Engineer: The target is a bacterial phosphate ABC transporter substrate-binding protein, with this sequence: MRPWITNARMYAVTPEVEALWRGLLEHIAADAGVALDYVPHPAPQPLEELWSRGDLGAVFMCGYPIALRLAPVTPIAAPIPHVDWAAHRAVYRSDLIVREDAPYRTLEDTFGGRAGWTVAHSQSGFNAFRRHLLGYRTPRRPALYAEMVENLVTARAVLDSVREGRIDVGPLDAYWHLLIARHAPHLTAGIRVLASTPLTPMPPFVAAAGAPEEMVSRLRASFTGAAGKPWFSKFAEPLSLEGFAEATEASFAPLLEWDREAREAGFERPA

The starting design is a 72-residue minibinder: MKLKDIEQLFFKFKGKLYLYHRGKIYRKKSSASSVSNGSFEDMFNVDEVTDKLSEEDREVIFKKLEELVKRF

Structure prediction before any mutation:
């Protein structure tokens, strides 16, 4: 019998938070009657390397790469962040961050400066940012920034680049941001949120497309029922987590329309 | 699903990460961020290697891709 693997790198903002995710996944696996083996995949190792594995039991994958079909996966369930802007839904956004002492009041105040993004297949680090910027373009201003630092890879690199003055503005996954502010607040010192993008579906845990249908069904039931279990409460508060909602591939299909609209407008990348 | 129906797909081959895109094979670069020159390769942080691969490796890769797309 081959072990199915699990990983939570996408929201493992510190070793302590990774231990929380690992512990939660152990409970979920036991409740489902499924064996999952936690396999580390530390940042900045490419997430697409993880997603291309054939033995995925439950790993985080953004909705945009799911919609693009970058790897053959089956969505299981997505976290419901315990925060006002989520309003009990499995959704998130990008926080567009700047240095605290910067004079910006609106996103337009950053135009002509420097921005950056994570990877071209990221929802929060690329697609949401691109879509948000698209609405500010005019024929006389087809590019908004003088410099775009591409392929920063991680939310942490975006955060550090803003703090260190390499870029003036950049997108952070808002759930990642919530967790880093809670567990490593010194890293968010000196930055502030200038604007946030519209809400989209939260990254789900996914299984490999070849995973047994009954295993995926058991995991889905365990994730979606986790909030009602006695072992859940010790993870809920430190992970800012209410529970999980079911996710399907159809949940993310609208993100392809964002891609199509941007391409048709000649705005294939944030600029 | 057929390979011609997939725009792009990540895969591993001999311990390295590659990107299939519209009939071409690219290798993922290990280094990160740069100021872009506007090319596809800079945007995705890859180098095209289709014609740099041996004929044998290219045949194995496309066979692997054909098997992978059956899983969608």
């Amino acid at each position: 019998m081959r072990p199915w693997i699990t990983n939570a790198r996408m929201y493992a903002v510190t070793p302590e938070v990774e231990a929380l995710w690992r512990g939660l996944l152990e409970h979920i696996a036991a409740d489902a009657g499924v064996a999952l083996d936690y396999v580390p995949h530390p940042a900045p190792q490419p997430l697409e390397e993880l997603w291309s594995r054939g033995d995925l039991g439950a790993v985080f994958m953004c909705g945009y790469p799911i919609a693009l079909r970058l790897a053959p996966v089956t969505p299981i369930a997505a976290p419901i962040p315990h925060v006002d802007w989520a309003a009990h839904r499995a959704v998130y956004r990008s926080d567009l961050i700047v240095r605290e002492d910067a004079p910006y009041r609106t996103l337009e105040d950053t135009f002509g400066g420097r921005a950056g993004w994570t990877v071209a297949h990221s929802q929060s680090g690329f697609n949401a940012f691109r879509r948000h910027l698209l609405g500010y373009r005019t024929p006389r201003r087809p590019a908004l920034y003088a410099e775009m630092v591409e392929n920063l890879v991680t939310a942490r690199a975006v955060l550090d680049s803003v703090r260190e003055g390499r870029i003036d503005v950049g997108p952070l996954d808002a759930y990642w941001h919530l967790l880093i502010a809670r567990h490593a607040p010194h890293l968010t010192a000196g930055i502030r949120v200038l604007a946030s993008t519209p809400l989209t579906p939260m990254p789900p845990f996914v299984a490999a497309a070849g995973a047994p249908e009954e295993m995926v069904s058991r995991l889905r039931a365990s994730f979606t029922g986790a909030a009602g279990k006695p072992w859940f409460s010790k993870f809920a508060e430190p992970l800012s987590l209410e529970g999980f909602a079911e996710a399907t591939e159809a949940s993310f299909a609208p993100l392809l329309e964002w891609d199509r609209e941007a391409r048709e407008a000649g705005f294939e990348r944030p600029a | 699903m057929k390979l011609k129906d997939i725009e792009q797909l990540f895969f591993k081959f001999k311990g390295k990460l590659y990107l299939y895109h519209r009939g071409k094979i690219y290798r993922k670069k290990s280094s990160a961020s740069s100021v872009s020159n506007g090319s596809f390769e800079d945007m995705f942080n890859v180098d095209e290697v289709t014609d740099k691969l041996s004929e044998e490796d290219r045949e194995v890769i496309f066979k692997k891709l054909e098997e992978l797309v059956k899983r969608f």

What does the site look like?

Analyst: The binder's first strand lies against target Leu70, with nearby lysines pairing with target Glu48 and Glu49. A binder loop runs along target Glu150 and Asn151, the first helix meets target Ala120 and Phe126, and the C-terminus rests on target Pro72. All structures and outcomes here come from computational prediction, with no measurement behind them.

Engineer: What does proline in place of Ser33 do?

Analyst: Predicted affinity is higher, and this variant becomes the current lead. The loop serine only grazes target Glu150 and Asn151, whereas proline sits against target Asn151 and Leu152. Its ring probably adds nonpolar contact and steadies the loop.

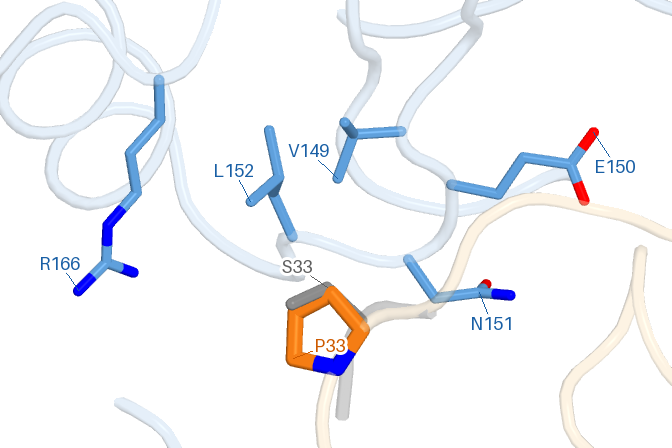
Proline (orange) in place of Ser33 (gray), with target residues including Asn151 and Leu152 in blue. Dashes in these pictures mark polar contacts in a single prediction; the discussion ignores those that don't recur across predictions.

Engineer: And glutamine in place of Met43?

Analyst: Computed binding goes down sharply, so methionine stays. From the first helix, it nestles among target Trp117, Ala120, Phe126 and Arg269. Glutamine gains a backbone hydrogen bond to target Asn151 but loses Phe126 and Arg269, and binder Ser36 and Ser39 stop bonding to that arginine. A polar amide seems poorly suited to this partly aromatic pocket.

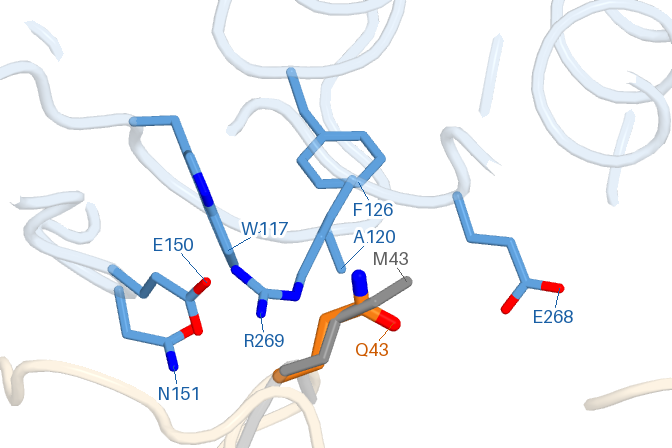
Glutamine in place of Met43, among target Trp117, Ala120, Phe126 and Arg269.

Engineer: How about methionine in place of Ile6, with isoleucine in place of Phe44?

Analyst: That variant ranks far lower than the current lead. Met6, in a loop, gains contact with target Arg69, but Ile44 hardly reaches target Ala120, where the phenyl ring rests. Binder Lys28 also loses its salt bridge to target Glu48, and Ser34 its backbone bond to target Glu150. A shorter, branched side chain may fit the first helix badly, though neither substitution is isolated.

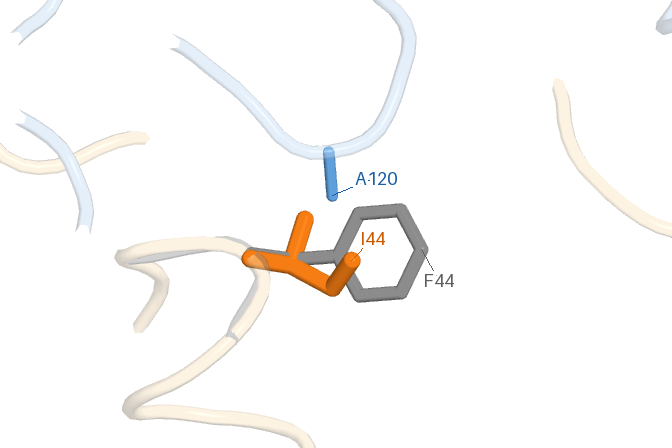
Isoleucine in place of Phe44, beside target Ala120.

Engineer: What happens with tryptophan in place of Val35?

Analyst: Predicted affinity is much lower, and valine is kept. Valine lies against target Glu147, while tryptophan merely brushes target Glu150. Backbone hydrogen bonds from binder Ser34 to target Glu150 and from binder Gly38 to target Arg269 disappear, suggesting that the bulky ring displaces the loop.

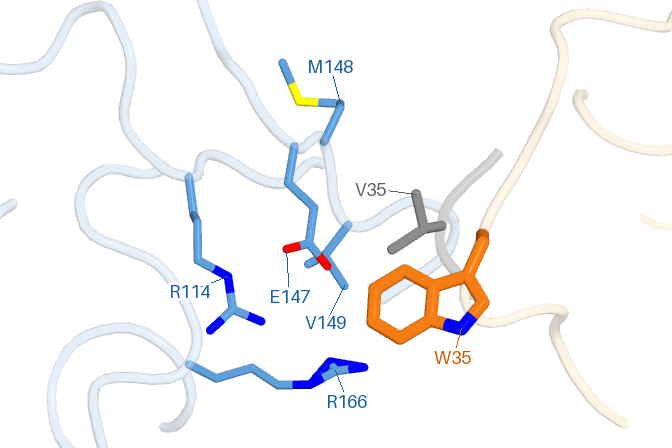
Tryptophan in place of Val35, near target Glu147, Met148 and Val149.

Engineer: Take aspartate in place of Pro33, methionine in place of Ser36, glutamate in place of binder Leu68 and leucine in place of Phe72.

Analyst: It ranks far lower, leaving the current lead unchanged. The variant cannot be placed reliably, so its contacts are unknown. In the current lead, Pro33 touches target Leu152, Ser36 hydrogen-bonds to target Glu150 and Arg269, Leu68 grazes target Pro72, and Phe72 covers target Arg69, Ala71 and Pro72. Disturbing any of these could contribute.

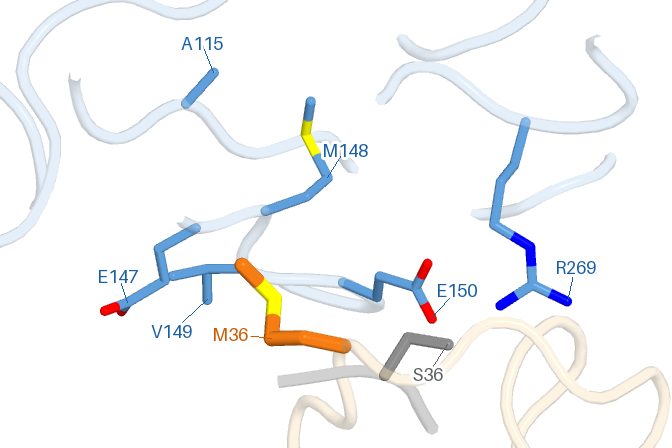
Methionine in place of Ser36, overlaid on the earlier design's pose near target Met148, Glu150 and Arg269.

Engineer: What about glycine in place of Ser36, serine in place of Gly38, and leucine in place of both Phe44 and Phe72?

Analyst: Computed binding goes down steeply, and the variant is set aside with no trustworthy arrangement to inspect. It removes the Ser36 hydroxyl, alters a glycine whose backbone bonds to target Arg269, and takes aromatic rings away from target Ala120 and Pro72. Their separate costs are unknown.

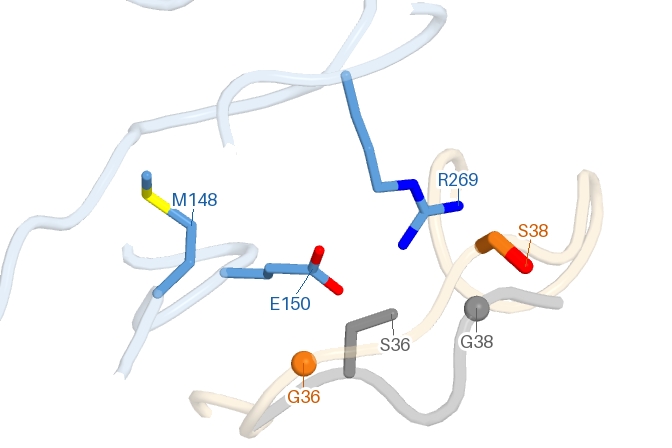
Glycine in place of Ser36 and serine in place of Gly38, near target Met148, Glu150 and Arg269.

Engineer: And histidine in place of Ser34, with serine in place of Asp42?

Analyst: This pair ranks higher and becomes the current lead. His34 keeps the backbone bond to target Glu150, adds a further hydrogen bond to it, and touches target Asn151. In the first helix, Ser42 also bonds to Glu150, replacing aspartate's backbone bond to Asn151. Binder Ser36 gains contact with target Met148, although it and Ser39 lose their bonds to target Arg269. Offering the glutamate donors while removing a nearby negative charge plausibly helps, but the credit belongs to the pair.

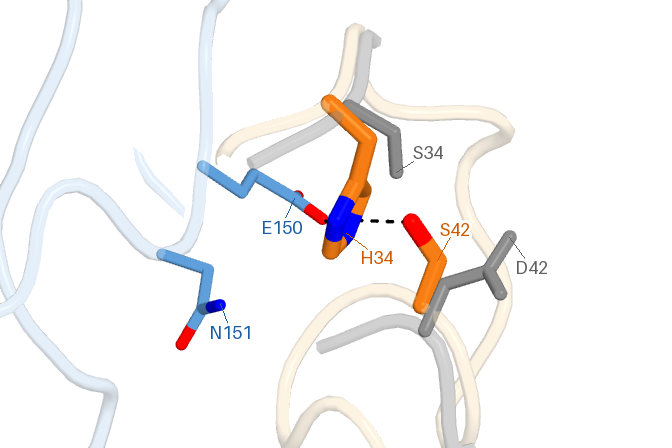
Histidine in place of Ser34 and serine in place of Asp42, beside target Glu150 and Asn151.

Engineer: What does tryptophan in place of Phe44 do?

Analyst: Computed binding goes up, and the substitution is carried forward. Phenylalanine rests only on target Ala120, while tryptophan also reaches target Leu70 and His121. The larger ring appears to fill space beside the patch that binder Phe10 already occupies.

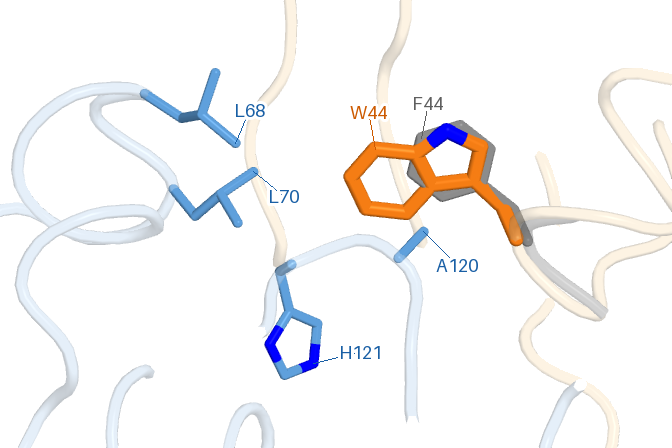
Tryptophan in place of Phe44, with target Leu68, Leu70, Ala120 and His121.

Engineer: And methionine in place of the binder's Leu68?

Analyst: Predicted affinity is about the same, so leucine remains. Either side chain only skims target Pro72 from the second helix, which probably leaves little to gain or lose.

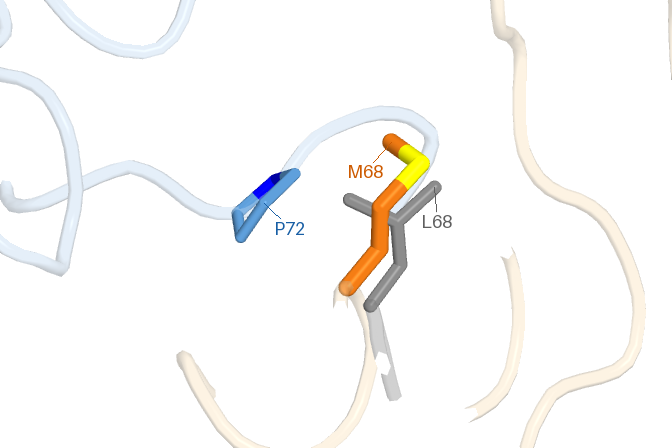
Methionine in place of binder Leu68, near target Pro72.

Engineer: Consider lysine in place of Glu7, alanine in place of Gln8, leucine in place of Met43 and phenylalanine in place of Trp44.

Analyst: The variant ranks lower and is not kept. Lys7 turns a salt bridge with target Arg263 into a meeting of positive charges, and Ala8 retains little contact with target Leu70. Leu43 loses target Glu268 and a backbone bond to target Glu150, while Phe44 gives up target Leu70 and His121. Each is a possible cost.

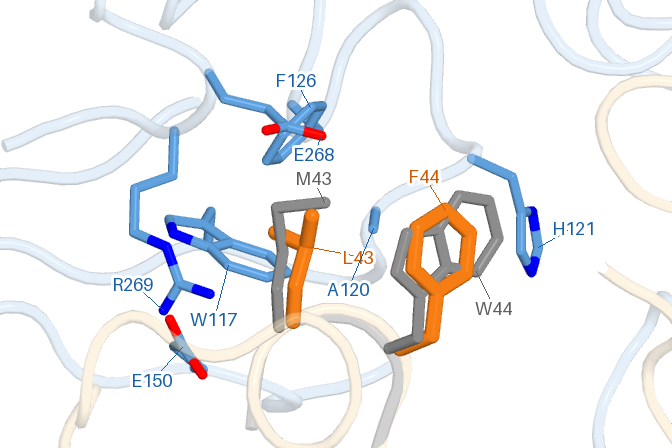
Leucine in place of Met43 and phenylalanine in place of Trp44, near target Trp117, Ala120 and His121.

Engineer: What about just leucine in place of Met43 and phenylalanine in place of Trp44?

Analyst: Predicted affinity is again lower than for the current lead, which stands. The same contacts vanish at both positions, so the drop does not require the substitutions at 7 and 8. The earlier single substitution at 44 suggests that losing tryptophan matters; leucine's own effect remains unresolved.

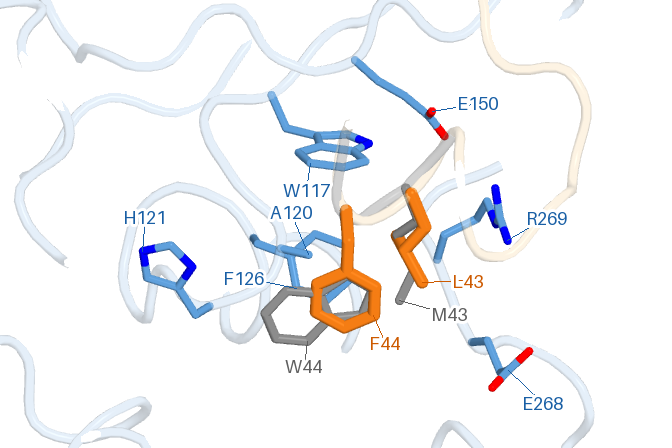
Leucine in place of Met43 and phenylalanine in place of Trp44, with target His121, Phe126 and Glu268.

Engineer: How about phenylalanine in place of Leu9, arginine in place of Phe10, leucine in place of Pro33 and tyrosine in place of Trp44?

Analyst: Computed binding goes down a long way, and none is adopted. The new contacts are too uncertain to describe. In the current lead, Leu9, Phe10 and Trp44 converge on target Leu70, and Pro33 meets target Leu152. Arginine might disrupt the nonpolar cluster, but it cannot be singled out.

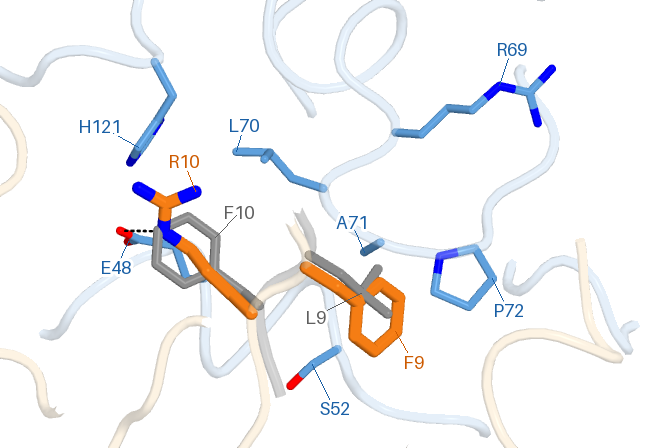
Arginine in place of Phe10 and phenylalanine in place of Leu9, near target Glu48, Leu70 and His121.

Engineer: And arginine in place of Lys12, tyrosine in place of Pro33, proline in place of His34 and methionine in place of Ser36?

Analyst: That ranks lower, so the current lead holds. On the first strand, Arg12 touches target Ser52 and gives up the salt bridge to target Glu49. Tyr33 loses proline's contacts, Pro34 shifts to target Val149 and Leu152, and Met36 to target Glu147. Hydrogen bonds from positions 34 and 36 to target Glu150 and Met148 are gone, although binder Val35 gains a backbone bond to Glu150. Proline lacks a backbone NH and methionine a hydroxyl, which may explain the rearrangement.

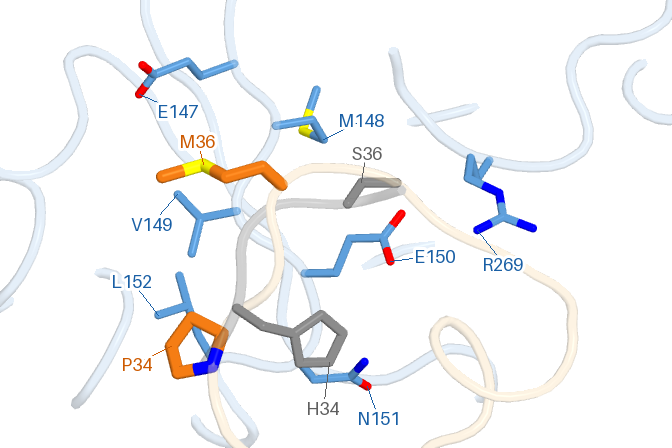
Proline in place of His34 and methionine in place of Ser36, along target Glu147 through Leu152.

Engineer: What about methionine in place of Lys12, asparagine in place of Ser31, glutamate in place of Ala32 and leucine in place of Arg71?

Analyst: Predicted affinity is higher, making this the current lead. In the loop, Asn31 hydrogen-bonds to the backbone of target Pro44 and touches target Val153, while Glu32 takes over Ser31's backbone bond to target Asn151. Met12 stays against target Glu49 without the salt bridge, and Leu71, like arginine, rests on target Pro72. The loop's wider reach may outweigh losses such as binder Leu17's contact with target Pro46, but no substitution is isolated.

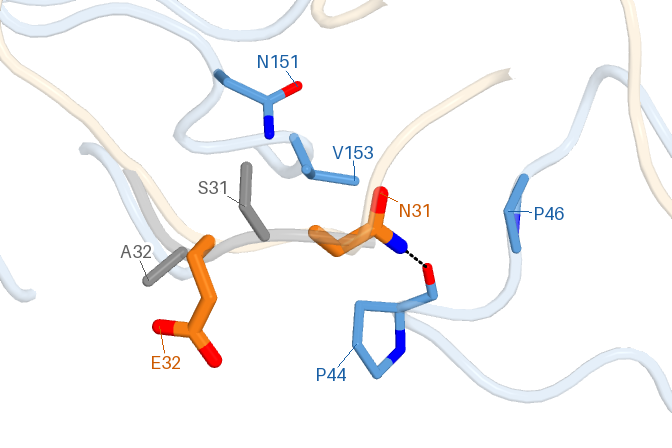
Asparagine in place of Ser31 and glutamate in place of Ala32, with the old binder overlaid on the new pose near target Pro44, Asn151 and Val153.

Engineer: Which design is best overall?

Analyst: That one, which ranks far higher than the start and has a confidently predicted interface. It carries Met12, Asn31, Glu32, Pro33, His34, Ser42, Trp44 and Leu71: MKLKDIEQLFFMFKGKLYLYHRGKIYRKKSNEPHVSNGSFESMWNVDEVTDKLSEEDREVIFKKLEELVKLF

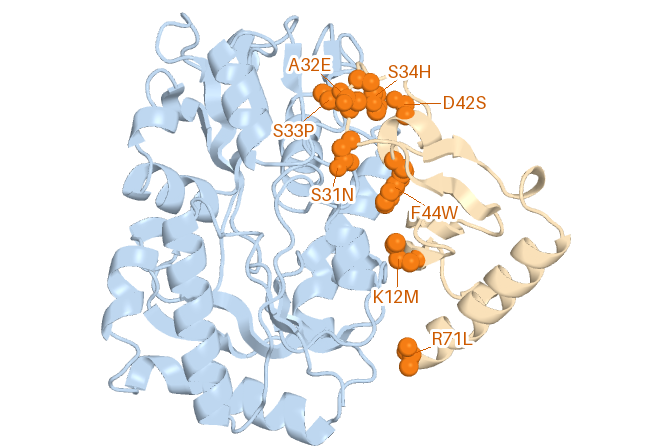
The whole final complex, with the target pale blue, the binder pale orange and side chains that differ from the start as orange spheres.

Engineer: So what does this target want from a binder?

Analyst: The predictions favor a nonpolar center: methionine at binder position 43 against target Trp117 and Phe126, and tryptophan at 44 joining Phe10 on target Leu70 and His121. In the loop they favor proline at 33 and compact valine at 35. Evidence from combined substitutions also supports hydrogen-bond donors at 34, 36 and 42 around target Glu150, and is consistent with asparagine at 31 and phenylalanine at 72. The salt bridge from position 12 appears dispensable.

They disfavor glutamine at 43, tryptophan at 35 and, less certainly, combinations that shrink 44, put a charge at 10 or strip the loop of its hydrogen bonds to target Met148 and Glu150.